# Mutating a minibinder against an archaeal acetolactate synthase

The target was acetolactate synthase from a Nitrososphaerales archaeon, possibly one domain of it.

Target sequence: MAVTQISVFVENKPGRFAEISTRLERAKVKTLAFCIADAGDFGIIRLVVNRPELATKALKGFAESSIHVIATSITKKFSVSKIAVLLRSKKINIDYAYTSTKPIGGNPTLILRVDDIARTEKALKEKGAKVLVQEDLS

Starting binder: NLPPLSEEEKEGLRLFAKELEFGPGKISPEEQKLIDKVMSKIRKEAKEAEKKGNISANEYIVKLMAQALN

All structures and binding outcomes here were computed, not measured.

## The loop after helix 1

Round 1 changed binder glycine 23 to lysine, a large predicted improvement that became the parent for further mutations. Like the glycine, the lysine only grazed target Asp95. Elsewhere, binder Lys26 gained a salt bridge to target Asp115, and binder Glu59 one to target Arg16, so the benefit may have been indirect.

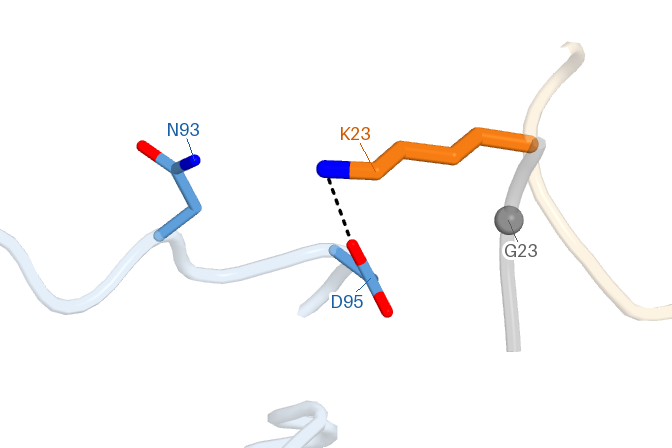
Glycine 23 to lysine near target Asn93 and Asp95, with the old side chain gray, the new one orange and target residues blue. Dashes in these pictures mark polar contacts in a single prediction; the text follows the consensus of the predictions, so the two can differ.

## Around target Phe42 and Phe9

Round 2 combined arginine 43 to aspartate with isoleucine 61 to alanine, and the modelled interface bound much worse. Arg43 had brushed target Asp41, whereas the like-charged aspartate made no steady contact. Ala61 still reached target Phe42, with less hydrophobic surface to offer. Either could have been responsible.

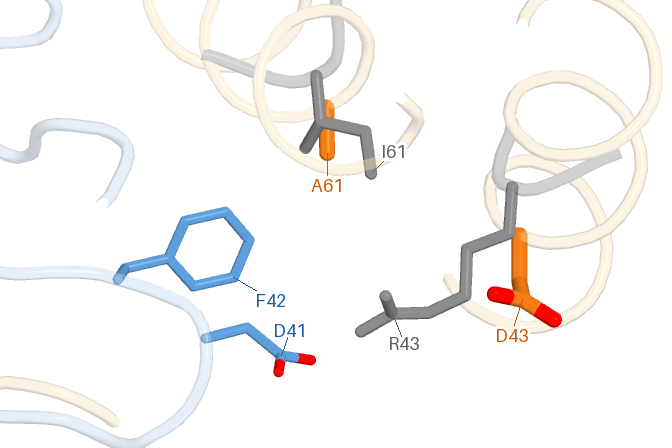
Isoleucine 61 to alanine and arginine 43 to aspartate, with target Asp41 and Phe42.

In round 3, isoleucine 61 to tyrosine greatly weakened the predicted interaction. Isoleucine had rested against target Phe42, but with tyrosine the binder could not be placed reliably. The ring was probably too bulky.

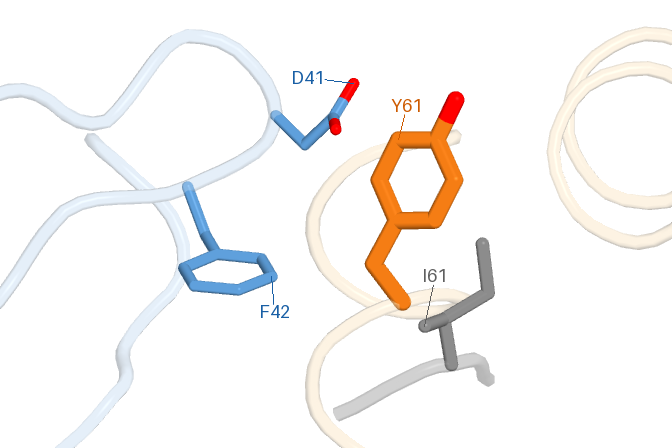
Isoleucine 61 to tyrosine beside target Asp41 and Phe42.

Round 4, alanine 66 to isoleucine plus leucine 69 to lysine, was a big step backward in predicted binding, leaving the binding mode uncertain. Ala66 had touched target Phe62 and Ala63, and Leu69 target Phe9 and Ala63. Added bulk or a charge could each have disrupted this nonpolar patch.

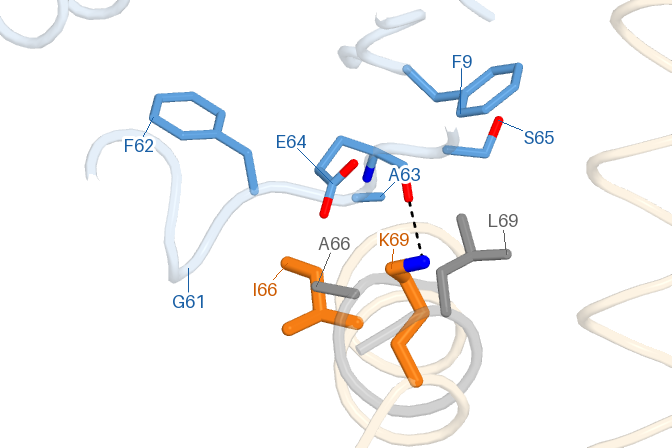
Alanine 66 to isoleucine and leucine 69 to lysine, with target Phe9 and Gly61 through Ser65.

With alanine 17 to arginine and phenylalanine 22 to tryptophan in round 5, the interface was predicted to bind far worse, and no dependable arrangement emerged. Ala17 had sat against target Phe9, and Phe22 against target Arg113. Both replacements were larger, suggesting crowding at one or both sites.

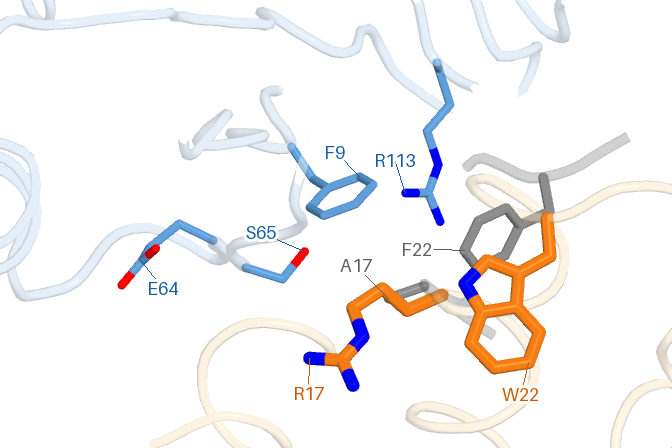
Alanine 17 to arginine and phenylalanine 22 to tryptophan, with target Phe9, Glu64, Ser65 and Arg113.

## From target Glu11 outward

Round 6 paired phenylalanine 16 to tyrosine with glutamate 59 to glutamine, which weakened the computed interaction. Tyr16 kept the contact with target Phe42 and added a hydrogen bond to target Asp41. Gln59 removed a like charge beside target Glu11 but lost the salt bridge to target Arg16. The new hydrogen bond may not have repaid the cost of burying a hydroxyl, though neither mutation was tested alone.

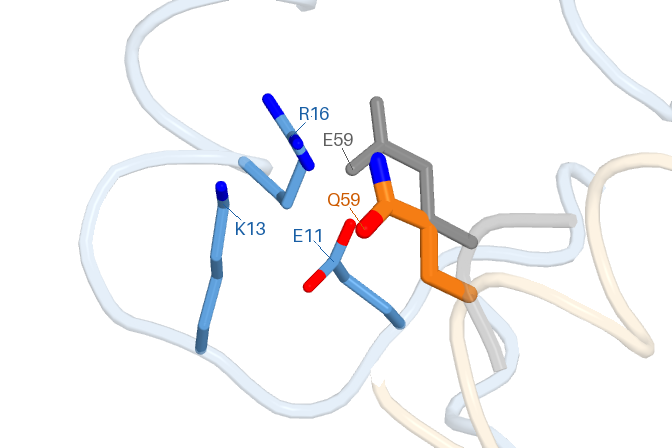
Glutamate 59 to glutamine near target Glu11, Lys13 and Arg16.

Round 7, glutamate 59 to leucine with valine 62 to leucine, improved predicted binding, and both were carried forward. Leu59 also gave up the salt bridge, lying against target Glu11 without repelling it. Leu62 kept valine's contacts with target Val10, Glu11 and Phe42 and extended to Phe9, plausibly filling the space better. Binder Ser56 also gained a hydrogen bond to target Glu11.

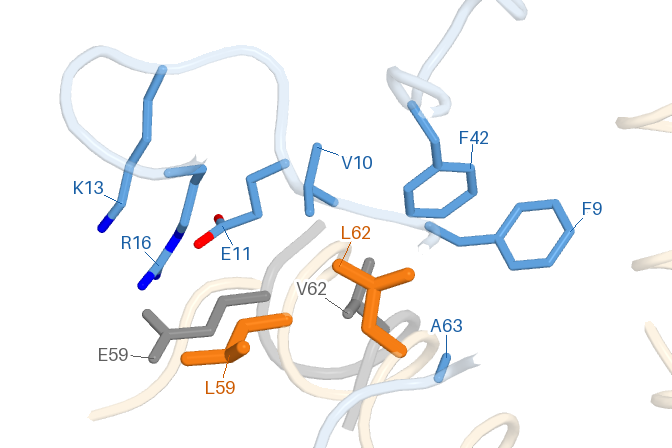
Valine 62 to leucine and glutamate 59 to leucine, with target Phe9, Val10, Glu11, Arg16 and Phe42.

After glutamate 45 to glutamine and asparagine 54 to proline in round 8, the modelled interface bound no differently, so the parent stayed. Neither position held a steady target contact before or after.

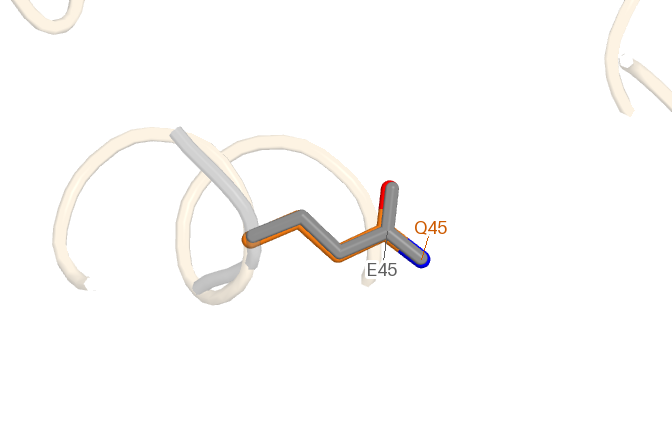
Glutamate 45 to glutamine, with no target residue close enough to draw.

In round 9, serine 6 to threonine preserved the predicted interaction and was not kept. Neither side chain engaged the target from this loop position.

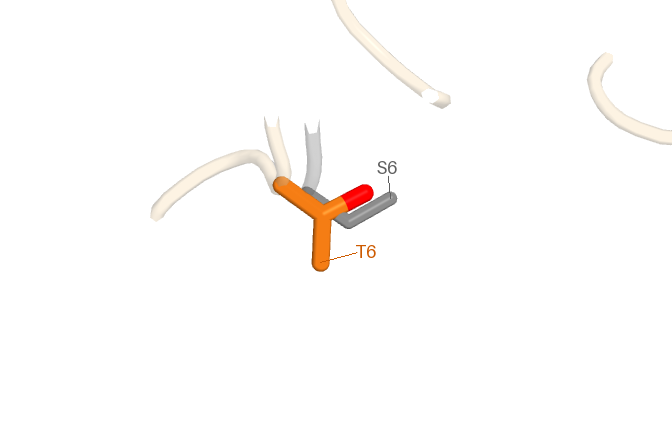
Serine 6 to threonine, with no target residue near enough to show.

Round 10, serine 56 to threonine, was neither a gain nor a loss in predicted binding, and serine stayed. Both residues hydrogen-bonded to target Glu11, so the shared hydroxyl seemed to be what counted.

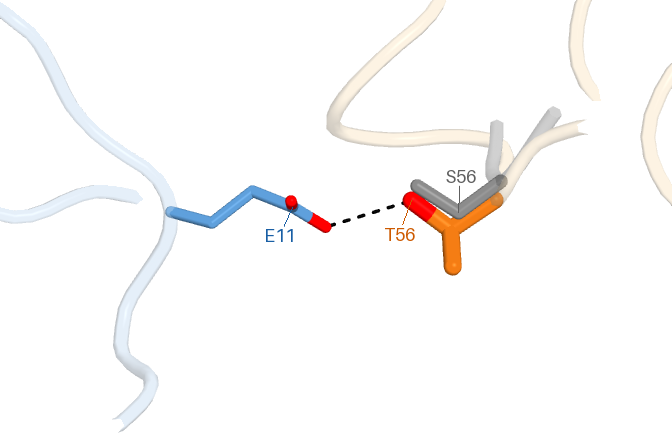
Serine 56 to threonine beside target Glu11.

## Helix 3 against the target's strand and loop

Round 11 brought glycine 25 to serine and leucine 62 to isoleucine, and the interface was expected to bind far worse, with no trustworthy placement. Isoleucine branches nearer the backbone and may not have fitted leucine's spot among target Phe9, Val10, Glu11 and Phe42. Gly25 had no steady target contact, but its loop could have needed glycine's flexibility.

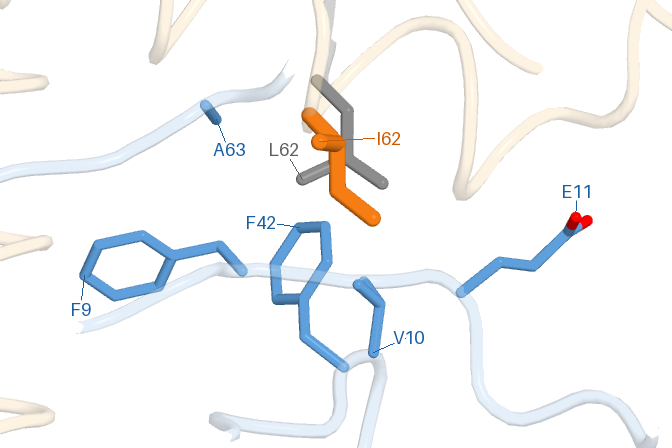
Leucine 62 to isoleucine among target Phe9, Val10, Glu11, Phe42 and Ala63.

Round 12 tried alanine 66 to isoleucine alone, and the predicted interaction was weakened. Alanine had met only target Ala63 in this parent, while isoleucine also reached Gly61 and Phe62. The broader contact probably reflected crowding of that loop.

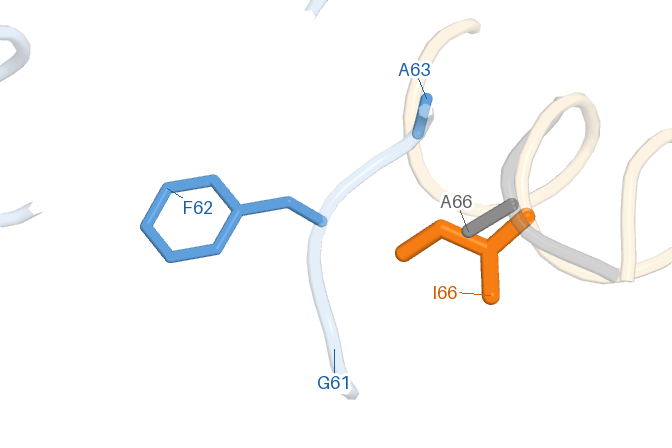
Alanine 66 to isoleucine against target Gly61, Phe62 and Ala63.

Round 13, glutamate 45 to glutamine with leucine 62 to valine, was a step backward in computed binding. Position 45 remained out of contact, while the shorter valine kept target Val10 and Phe42 but lost Phe9 and Glu11, making it the likelier cause.

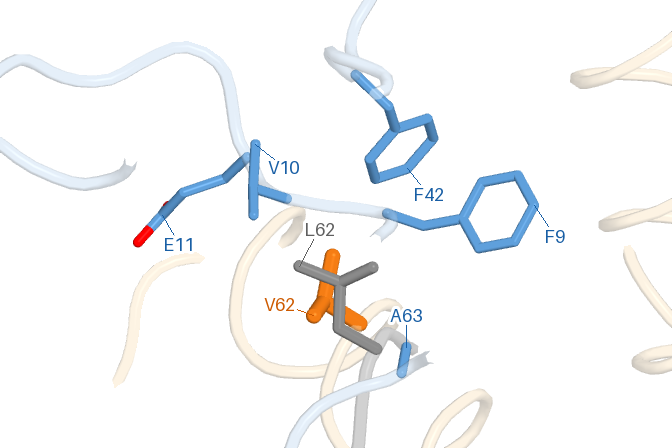
Leucine 62 to valine among target Phe9, Val10, Glu11, Phe42 and Ala63.

With serine 56 to arginine and alanine 66 to leucine in round 14, the modelled interface bound much worse. Arg56 replaced the hydrogen bond to target Glu11 with a salt bridge but came close to the positive target Lys13. Leu66 reached target Gly61 as well as Ala63, and the binder shifted. Repulsion, crowding or both may have moved it.

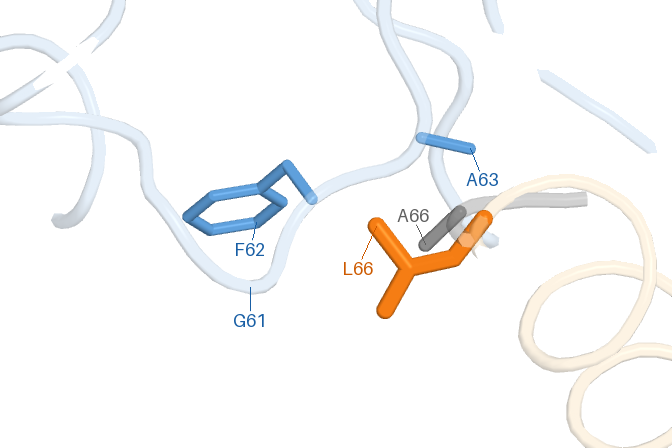
Alanine 66 to leucine against target Gly61, Phe62 and Ala63.

## Helix 1 on the target's sheet, and the periphery

In round 15, glutamate 21 to glycine with leucine 69 to alanine sharply weakened the predicted interaction and left the binder's position unclear. Glu21 had hydrogen-bonded to target Ser7 and Tyr96 and formed a salt bridge with Arg46, while Leu69 had covered target Phe9 and Ala63. Either loss could have mattered.

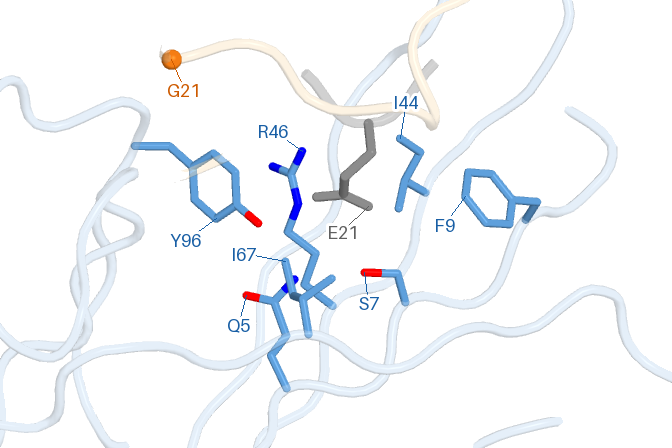
Glutamate 21 to glycine, laid onto the parent's pose, with target residues including Ser7, Arg46, Ile67 and Tyr96.

Round 16, glutamate 45 to glutamine alone, left predicted binding level with the parent and was not adopted. Neither residue contacted the target steadily, which supported attributing the round 13 loss to valine.

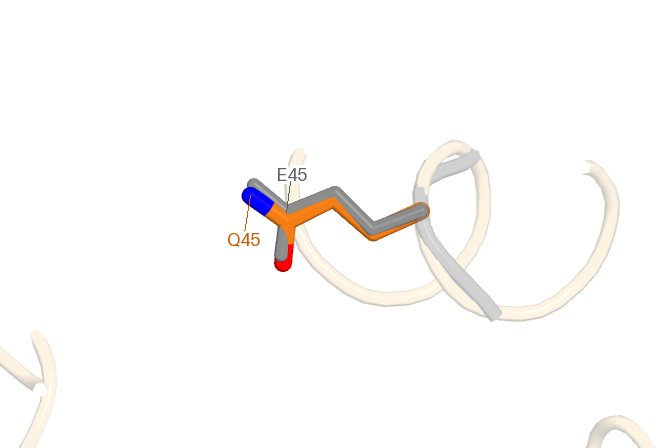
Glutamate 45 to glutamine, with no target residue within drawing range.

For leucine 20 to asparagine with glutamate 21 to alanine in round 17, the interface was predicted to bind far worse, without a credible binding mode. Leu20 had nestled against target Phe9, Ala39 and Phe42, a poor setting for a polar amide. Alanine, like glycine, could not replace the side-chain bonds of Glu21, so both mutations were suspects.

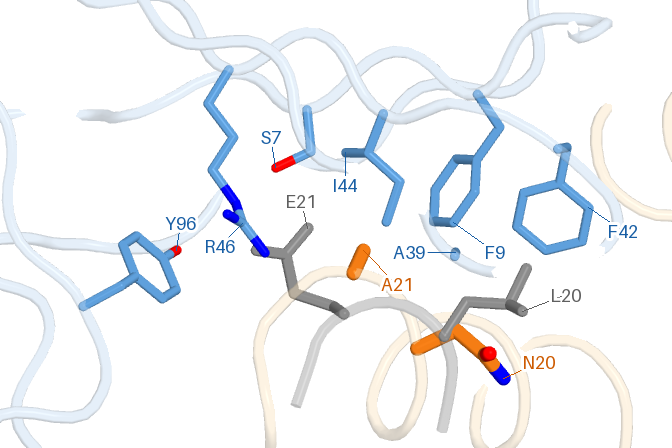
Glutamate 21 to alanine and leucine 20 to asparagine, with target Ser7, Phe9, Ala39, Phe42, Arg46 and Tyr96.

In round 18, lysine 23 to glycine with lysine 51 to alanine strengthened the predicted interaction, and both were kept. Lys23 had only skimmed target Asn93 and Asp95, and neither glycine nor either residue at 51 made steady contact. The contacts did not explain the gain, or why round 1 could be reversed.

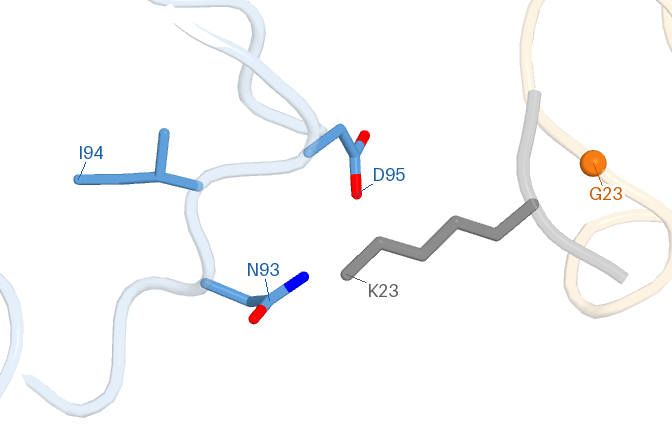
Lysine 23 to glycine near target Asn93, Ile94 and Asp95.

## What the target wants from a binder

The round 18 design was the best overall, with a confidently modelled interface and far better predicted binding than the start. Its net mutations were lysine 51 to alanine, glutamate 59 to leucine and valine 62 to leucine.

Final binder: NLPPLSEEEKEGLRLFAKELEFGPGKISPEEQKLIDKVMSKIRKEAKEAEAKGNISANLYILKLMAQALN

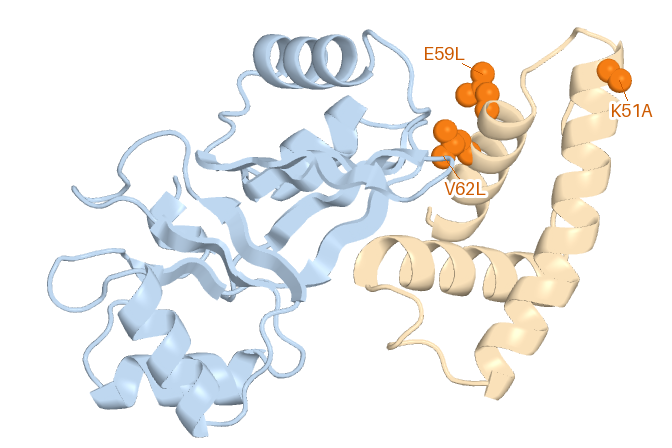
The final complex, with the target pale blue, the binder pale orange and side chains that differ from the start as orange spheres.

The predictions favored closely fitted nonpolar side chains over target Phe9, Phe42 and Ala63, supplied by binder Phe16, Leu20, Ile61, Leu62, Met65 and Leu69, with small alanines at 17 and 66. Around that core, they favored binder Glu21 facing target Ser7, Arg46 and Tyr96, and a small hydroxyl at 56 with leucine at 59 beside target Glu11. The best model also set binder Phe22 against target Ile67 and Arg113, Lys26 against target Asp95 and Asp115, and Arg43 against target Asp41.

The clearest things to avoid were tyrosine at binder position 61, extra bulk at 66 and shortening Leu62. Variants that put polar residues into the core or removed Glu21 were also predicted to bind much worse, although those mutations were only tested in pairs.